Student: What is the starting design, and how does it sit on its target?

Tutor: It is an antibody Fv against a DUF1902 domain-containing protein from Alphaproteobacteria. The heavy-chain loops lie along an acidic helix with a hydrophobic patch, while the light-chain loops meet the start of that helix and a nearby strand. All structures and outcomes here are computed predictions about the interface, not measurements.

Student: These are the sequences, numbered sequentially along each chain.

Target: MTYEVQQFTICDGWVNTWTVHHEDGSSAPETFPTEEEALAALAEFLSEIEEEIAAGQRDEDEGYTSDEFRIAKAGAP

Starting design: VH: QVQLVQSGAEVKKPGSSVKVSCKASGYNLKSDIIHWVRQAPGQGLEWIGYILPILDKEEYNQKFKDKATITADESTNTAYMELSSLRSEDTAVYYCARYNKTPLYWGQGTLVTVSS VL: DIQMTQSPSTLSASVGDRVTITCSASSSIDEVHWYQQKPGKAPKLLIYTTSNLESGVPARFSGSGSGTEFTLTISSLQPDDFATYYCHQTDETPTTFGQGTKVEVK

A model of the two together, with the target as the first chain:
């Protein structure tokens, strides 16, 4: 069983907007083997956004809020 | 050096409550998953729940959802677990533990003894 | 919920023995973690993600498995290895531990 980070979009609802690019040129939705790893990846992402805003590298209105995201089993609607 | 330092042992009467602290040093706990695990005397390990402060998210083992309340104070870099309506079967060592790329780095544990 | 069952519950062994502890999951999972615990101490991570040795853990420890069956092996038991061992799944909540395996001197 694998997990993914989903982002809420107005047009499509909850979708996985994260992509892994492989060395052979292919790509796939990013997934994680455990729920804990998916949670940690989301937390790291939000932490990096907060750091970018604090450093002046990103405007405050270009940030994200935690309720835009959820963890779901991969492929779930 | 990353450390989780827990508050000292507690002796409590049945029906009272206790709040165990878990202070992180060497890192900011805001973006980390902080778990609470208990171990009753002579028993195995039992997961209570976690908090992930940056997501404002807590999750509890169903067994403990009416017993434990997990919180965090980002300004003091400290996580807390409060146990309510204590009974003698709540006597255990309570651990906090953090996930950081490797599974669970543990605090030293807090013995909570409930006796009349 | 995913139940983790360890075998054996208690194991008597001598220094130099090869020790194998098994952990069975009630449904298929991707990985387990292994902890060592000595009396009065917090658990210590030995192996994460089934087979990766934590920093500072002796090479005599190894892990393997997939699906529902996972093993921890100590190739040549040392005096420091008499302890209780736990497997742990974090695939989904509630995360669960095996009941523990006590390795004691024969």
């Amino acid at each position: 069983m694998t997990y993914e980070v989903q982002q809420f979009t107005i047009c499509d609802g909850w979708v996985n907007t994260w992509t892994v690019h492989h060395e052979d040129g292919s790509s796939a939705p990013e997934t994680f083997p455990t729920e804990e790893e998916a949670l940690a990846a989301l937390a790291e992402f939000l932490s990096e956004i907060e750091e970018e805003i604090a450093a002046g590298q990103r405007d405050e209105d270009e940030g994200y809020t935690s309720d835009e995201f959820r963890i779901a089993k991969a492929g779930a609607p | 050096q990353v450390q989780l330092v827990q508050s000292g042992a507690e002796v409590k009467k049945p029906g009272s409550s206790v709040k165990v602290s878990c202070k992180a040093s060497g890192y900011n706990l805001k973006s980390d998953i902080i778990h609470w695990v208990r171990q009753a005397p002579g028993q195995g390990l039992e997961w209570i729940g976690y908090i992930l402060p940056i997501l404002d998210k807590e999750e509890y083992n169903q067994k403990f959802k009416d017993k434990a309340t997990i919180t965090a104070d980002e300004s003091t870099n400290t996580a807390y677990m409060e146990l309510s309506s204590l009974r003698s079967e709540d006597t255990a060592v309570y651990y906090c533990a953090r996930y950081n790329k490797t599974p669970l780095y543990w605090g030293q544990g807090t013995l909570v003894t409930v006796s009349s | 919920d995913i139940q983790m069952t360890q075998s054996p519950s208690t194991l008597s062994a001598s220094v130099g023995d090869r020790v194998t502890i098994t952990c069975s999951a009630s449904s298929s999972i991707d990985e387990v973690h292994w902890y060592q615990q000595k009396p009065g101490k917090a658990p210590k991570l030995l192996i994460y993600t089934t087979s990766n040795l934590e920093s500072g853990v002796p090479a005599r420890f190894s892990g393997s498995g997939s699906g529902t069956e996972f093993t921890l092996t100590i190739s040549s038991l040392q005096p420091d290895d008499f302890a209780t061992y736990y497997c742990h799944q974090t695939d989904e909540t509630p995360t669960t531990f095996g009941q523990g395996t006590k390795v004691e001197v024969k």

With this as the template, the best design so far, what does heavy-chain Ile33→Tyr/light-chain Thr93→Arg do?

Tutor: It underperforms in silico. In the template, heavy-chain Ile33 rests against target Glu36 and Ala40, and light-chain Thr93 has a backbone hydrogen bond with target Glu35. The variant has no reliable placement. Both replacements are bulkier and may crowd the helix, but their effects cannot be separated.

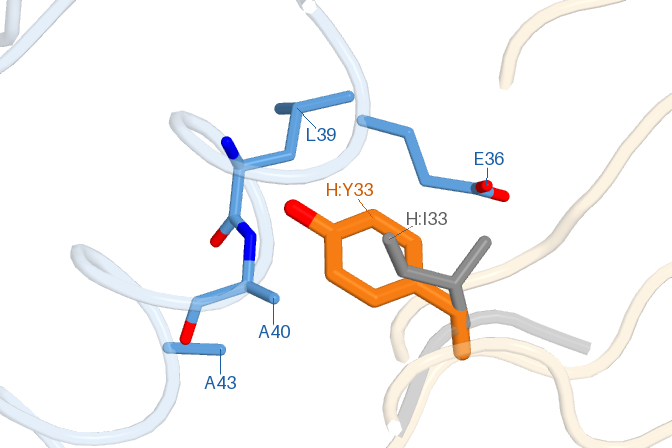
Heavy-chain Ile33→Tyr overlaid on the template's pose near target Glu36, Leu39, Ala40 and Ala43, with the old side chain gray, the new one orange and target residues blue. Here and below, any dashes link polar atoms that lie close in one sampled model; the text goes by what most predictions agree on, which may be fewer bonds.

Student: What about light-chain Glu31→Asp, in CDR-L1?

Tutor: Predicted affinity falls. The glutamate touches target Thr34 and lies near the like charge of target Glu37. Aspartate keeps that charge with less reach, so it may lose the contact without relieving the repulsion, though its pose is uncertain.

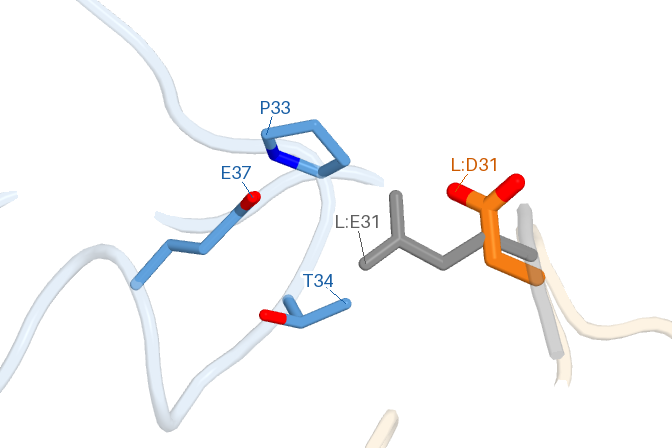
Light-chain Glu31→Asp beside target Pro33, Thr34 and Glu37.

Student: And heavy-chain Lys30→Tyr/Leu52→Asp?

Tutor: The pair comes out behind in the prediction, with no dependable pose. Heavy-chain Lys30 forms a salt bridge with target Glu50, and heavy-chain Leu52 covers target Leu39 and Ala43. Removing a charge partner and putting an acid on a hydrophobic patch could each hurt.

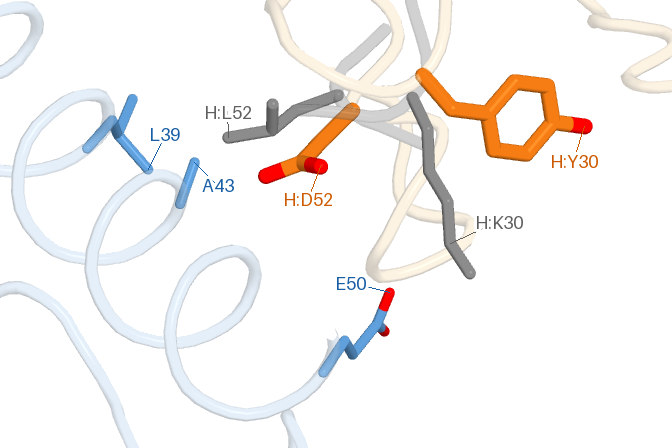
Heavy-chain Lys30→Tyr/Leu52→Asp overlaid on the template's pose near target Leu39, Ala43 and Glu50.

Student: How does heavy-chain Leu52→Lys fare?

Tutor: It underperforms in silico, and its placement is unresolved. A positive charge might seem suited to an acidic target, but this CDR-H2 position faces nonpolar target Leu39 and Ala43, where shielding a charge from water is probably costly.

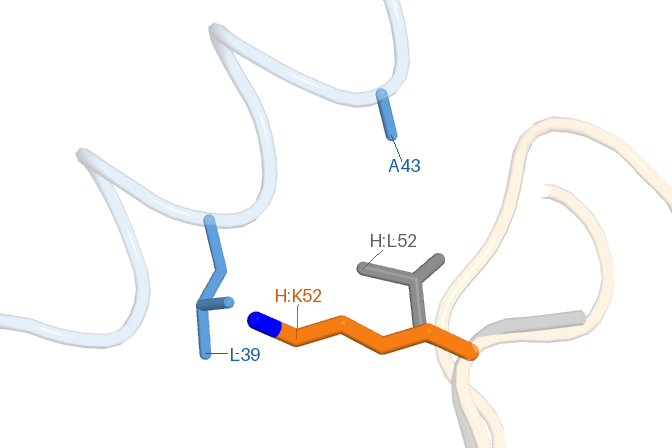
Heavy-chain Leu52→Lys overlaid on the template's pose near target Leu39 and Ala43.

Student: What happens with heavy-chain Lys30→Tyr alone?

Tutor: Predicted affinity drops, and no clear pose emerges. Tyrosine cannot replace the salt bridge to target Glu50, which suggests that this CDR-H1 charge helps hold the antibody in place.

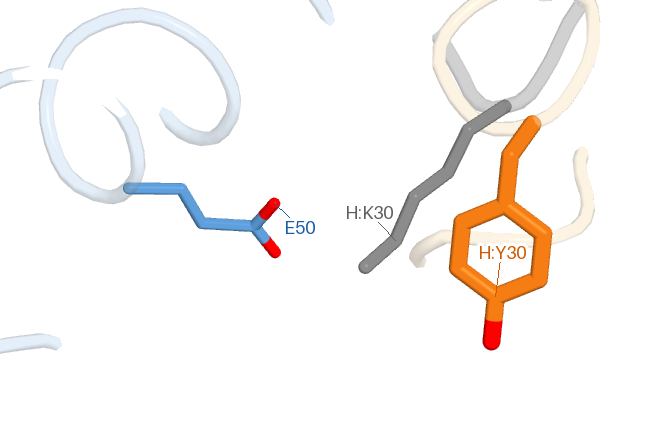
Heavy-chain Lys30→Tyr overlaid on the template's pose near target Glu50.

Student: And next door, heavy-chain Ser31→Ala?

Tutor: It comes out about level in the prediction. Both small side chains touch target Ala43, so the hydroxyl seems dispensable. The template keeps serine.

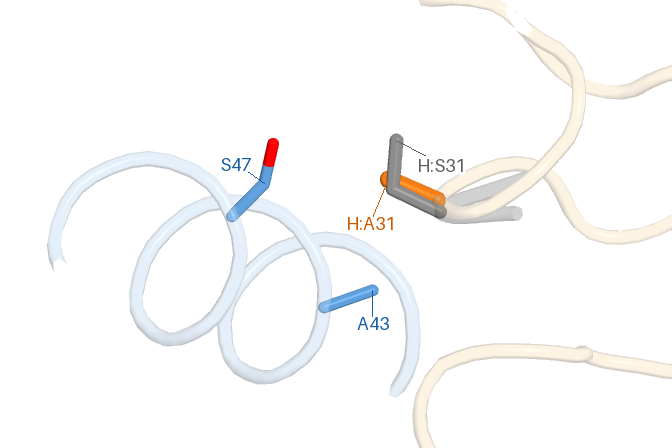
Heavy-chain Ser31→Ala beside target Ala43 and Ser47.

Student: What does light-chain Thr90→Val do in CDR-L3?

Tutor: It comes out behind in the prediction, without a trustworthy pose. The threonine lies against target Glu36. Valine has nearly the same shape but a methyl in place of the hydroxyl, so polarity probably matters beside that carboxylate.

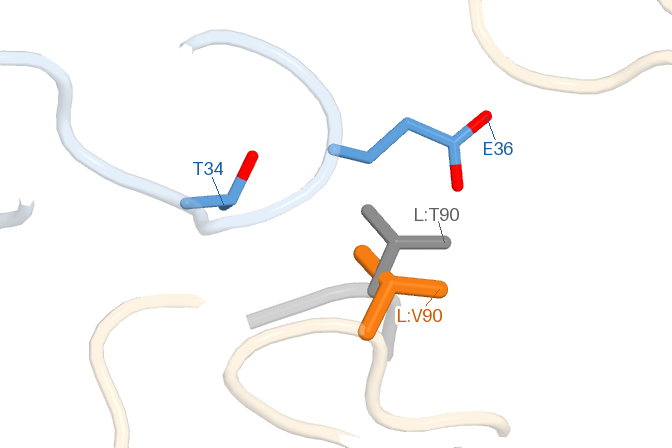
Light-chain Thr90→Val beside target Thr34 and Glu36.

Student: How about heavy-chain Tyr50→Leu/Leu55→Ser?

Tutor: This variant underperforms in silico and cannot be placed reliably. Heavy-chain Tyr50 leans on target Leu39, and heavy-chain Leu55 on target Leu42 and Ser66. Both substitutions shrink the side chain, plausibly uncovering hydrophobic surface, but either could be responsible.

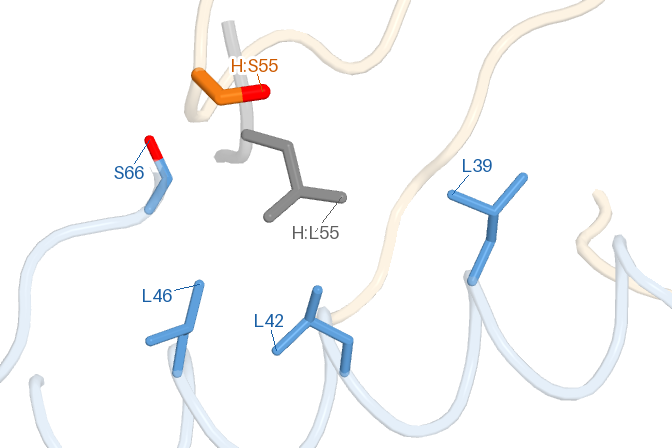
Heavy-chain Leu55→Ser overlaid on the template's pose near target Leu39, Leu42, Leu46 and Ser66.

Student: And light-chain Glu31→Phe?

Tutor: Predicted affinity falls, and the pose is unclear. Phenylalanine removes the like charge near target Glu37 but brings a rigid ring toward target Thr34. Since aspartate also loses, the position may favor glutamate's combination of length and polarity.

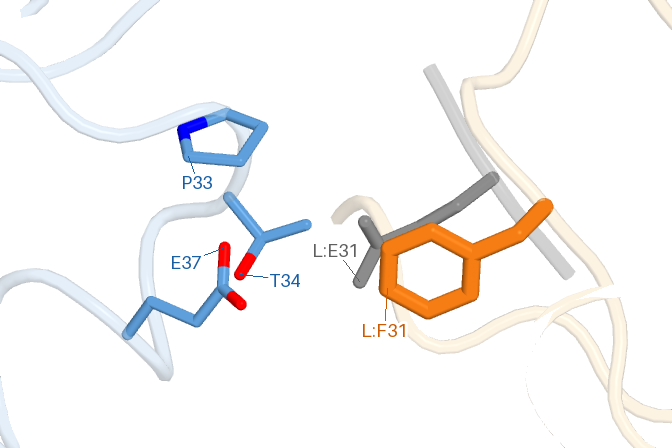
Light-chain Glu31→Phe beside target Pro33, Thr34 and Glu37.

Student: What comes of heavy-chain Leu52→Glu?

Tutor: It comes out behind in the prediction, with no settled placement. Charges of both signs now lose here as single substitutions, suggesting that the patch at target Leu39 and Ala43 needs a hydrophobic partner.

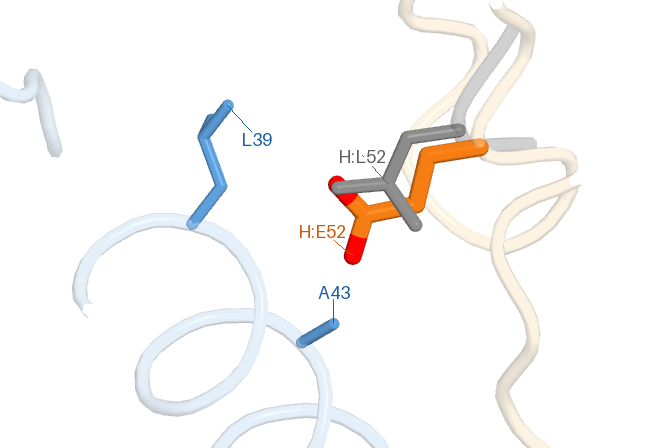
Heavy-chain Leu52→Glu overlaid on the template's pose near target Leu39 and Ala43.

Student: What about heavy-chain Lys30→His/Leu55→Ser?

Tutor: The pair underperforms in silico, and its pose is uncertain. Histidine, shorter and mostly neutral, is a poor stand-in for lysine opposite target Glu50, and serine offers target Leu42 little cover. This step isolates neither effect.

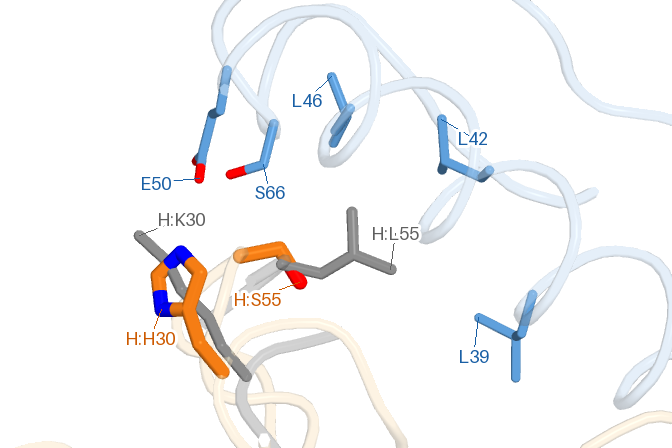
Heavy-chain Lys30→His/Leu55→Ser overlaid on the template's pose near target Leu39, Leu42, Leu46, Glu50 and Ser66.

Student: How does heavy-chain Leu104→Trp do in CDR-H3?

Tutor: Predicted affinity rises, and this becomes the template. Leucine makes no consistent contact with the target, whereas tryptophan reaches target Glu36, lying against it and forming a hydrogen bond, presumably through the indole NH. Heavy-chain Lys101 also gains a salt bridge with target Glu44, and heavy-chain Ile33 now meets target Leu39, so the benefit may extend beyond the ring itself.

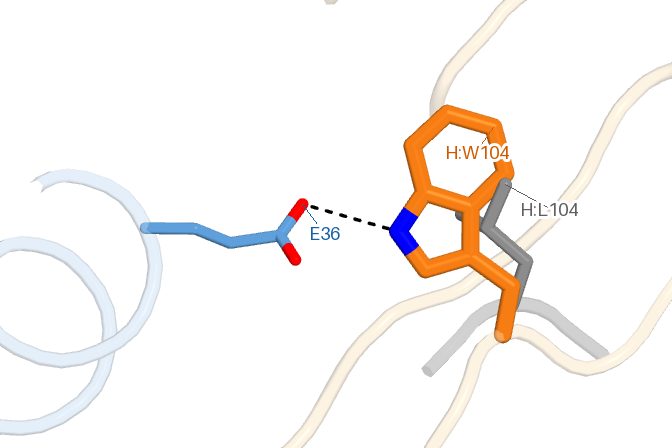
Heavy-chain Leu104→Trp beside target Glu36.

Student: From there, what does heavy-chain Ile33→Met/Tyr99→Gly do?

Tutor: It comes out far behind in the prediction, with no reliable pose. In the template, heavy-chain Ile33 touches target Leu39, and heavy-chain Tyr99 spans target Glu36, Glu37 and Ala40. Glycine removes that whole side chain and may loosen the loop, while methionine is more flexible than isoleucine. Their shares of the loss are unknown.

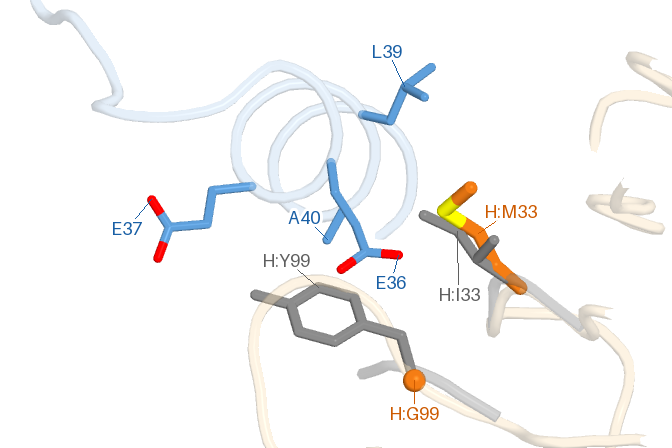
Heavy-chain Ile33→Met/Tyr99→Gly overlaid on the template's pose near target Glu36, Glu37, Leu39 and Ala40.

Student: And heavy-chain Ser31→Val/Tyr99→Trp?

Tutor: Predicted affinity falls sharply. Yet valine grazes target Ala43 and Ser47 as serine does, and tryptophan keeps tyrosine's contacts with target Glu36, Glu37 and Ala40. Heavy-chain Ile33 gains contact with target Glu36, while heavy-chain Lys101 no longer rests against target Glu44. These small shifts do not explain so large a loss.

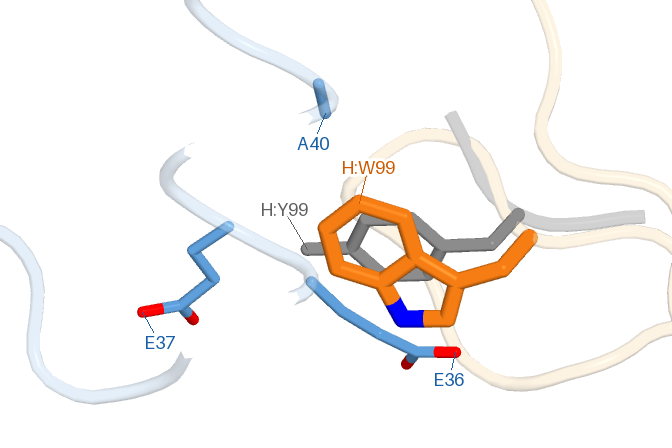
Heavy-chain Tyr99→Trp beside target Glu36, Glu37 and Ala40.

Student: What happens with light-chain Asp30→Asn?

Tutor: It outperforms the template in silico and is carried forward. The aspartate touches target Pro33 and hydrogen-bonds to the backbone of target Met1. Asparagine keeps both interactions and adds a hydrogen bond to the backbone of target Pro33. Its amide can donate to a carbonyl, and shedding a negative charge probably helps near this acidic surface.

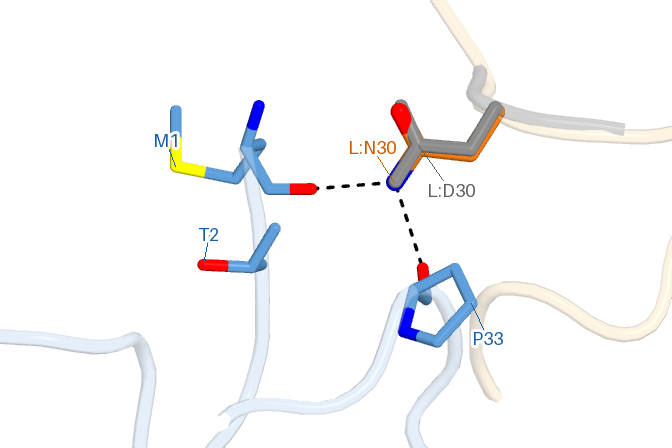
Light-chain Asp30→Asn beside target Met1, Thr2 and Pro33.

Student: How about heavy-chain Tyr99→Arg?

Tutor: Predicted affinity is about unchanged, so tyrosine stays. Arginine keeps the contact with target Glu36 and adds a salt bridge to it, but gives up target Ala40. Heavy-chain Lys101 also loses its close fit against target Glu44. The gains and losses appear to cancel.

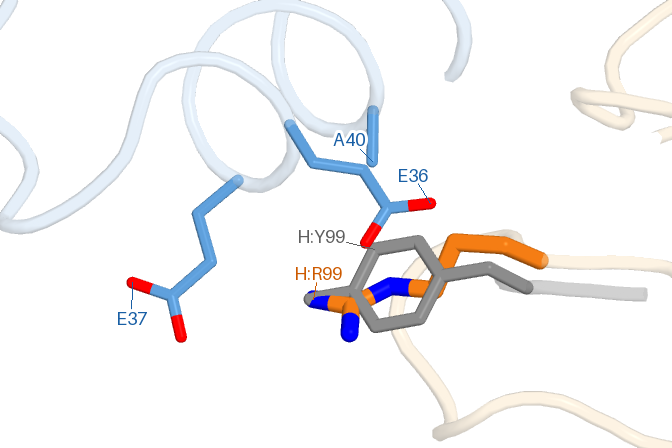
Heavy-chain Tyr99→Arg beside target Glu36, Glu37 and Ala40.

Student: And heavy-chain Leu52→Ile/light-chain Asp91→Gln?

Tutor: The pair comes out ahead in the prediction and becomes the template. Isoleucine maintains hydrophobic contact with target Leu39 but leaves target Ala43, which heavy-chain Ser31 now meets more closely. In the light chain, glutamine keeps the backbone-to-backbone hydrogen bond with target Glu35 and gives up contact with target Thr34. It now lies against target Tyr3, with hydrogen bonds involving the backbone there and at target Met1. A longer, neutral amide plausibly suits this corner, but neither substitution can take the credit alone.

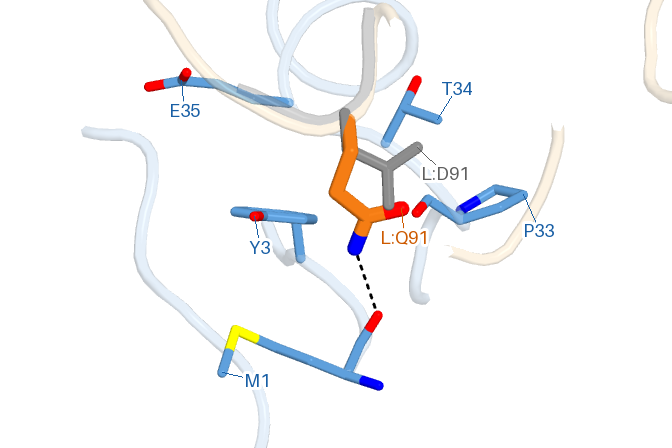
Light-chain Asp91→Gln beside target Met1, Tyr3, Pro33, Thr34 and Glu35.

Student: What does heavy-chain Tyr99→Arg do on this template?

Tutor: It is again roughly even in silico, and tyrosine remains. Arginine now forms salt bridges with target Glu36 and Glu37 but still loses target Ala40. The charge pairing may only just repay the lost ring contact and the cost of stripping water from the charges.

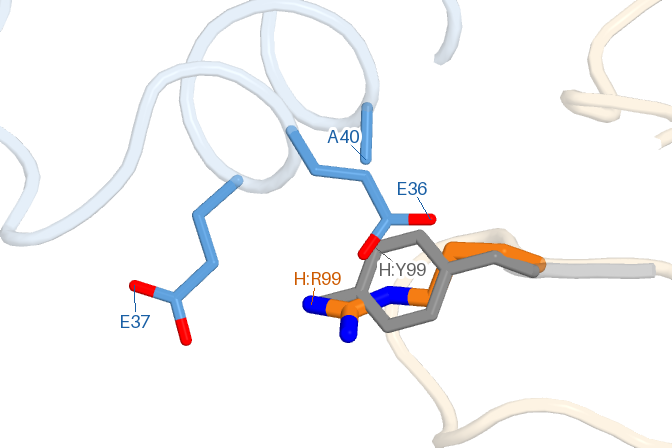
Heavy-chain Tyr99→Arg beside target Glu36, Glu37 and Ala40.

Student: Which design is best overall?

Tutor: The one carrying heavy-chain Leu52→Ile/Leu104→Trp and light-chain Asp30→Asn/Asp91→Gln. It far outperforms the starting design in silico, and its interface is predicted with confidence.

Final design: VH: QVQLVQSGAEVKKPGSSVKVSCKASGYNLKSDIIHWVRQAPGQGLEWIGYIIPILDKEEYNQKFKDKATITADESTNTAYMELSSLRSEDTAVYYCARYNKTPWYWGQGTLVTVSS VL: DIQMTQSPSTLSASVGDRVTITCSASSSINEVHWYQQKPGKAPKLLIYTTSNLESGVPARFSGSGSGTEFTLTISSLQPDDFATYYCHQTQETPTTFGQGTKVEVK

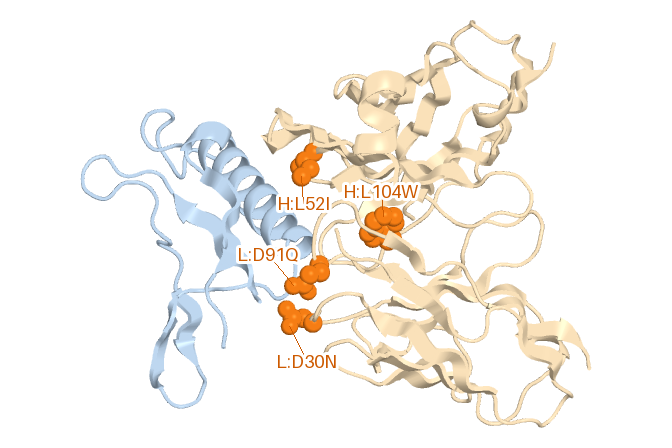
The whole final complex, with the target pale blue, the binder pale orange and the side chains that differ from the start as orange spheres.

Student: So what does this target want from a binder?

Tutor: The predictions favor hydrophobic cover along the helix, with polar partners around it. Heavy-chain Ile33, Tyr50, Ile52, Ile54 and Leu55 cover the face running through target Leu39, Ala40, Leu42, Ala43 and Leu46. Target Glu36 is a hub, hydrogen-bonded by heavy-chain His35 and Trp104 and flanked by heavy-chain Tyr99 and light-chain Thr90. Heavy-chain Lys30 and Lys101 supply positive charges for target Glu50 and Glu44. Near target Met1, Tyr3 and Pro33, the predictions favor a neutral amide at light-chain position 30, and probably at 91 too. Heavy-chain position 31 accepts serine or alanine, and heavy-chain position 99 tyrosine or arginine.

They disfavor charge at heavy-chain position 52, losing heavy-chain Lys30, and removing the hydroxyl of light-chain Thr90. Shrinking heavy-chain Tyr50, Leu55 or Tyr99 looks risky, though the evidence comes only from paired substitutions. Nor should every acid be removed, since light-chain Glu31 beats both aspartate and phenylalanine in the prediction despite the like charge nearby.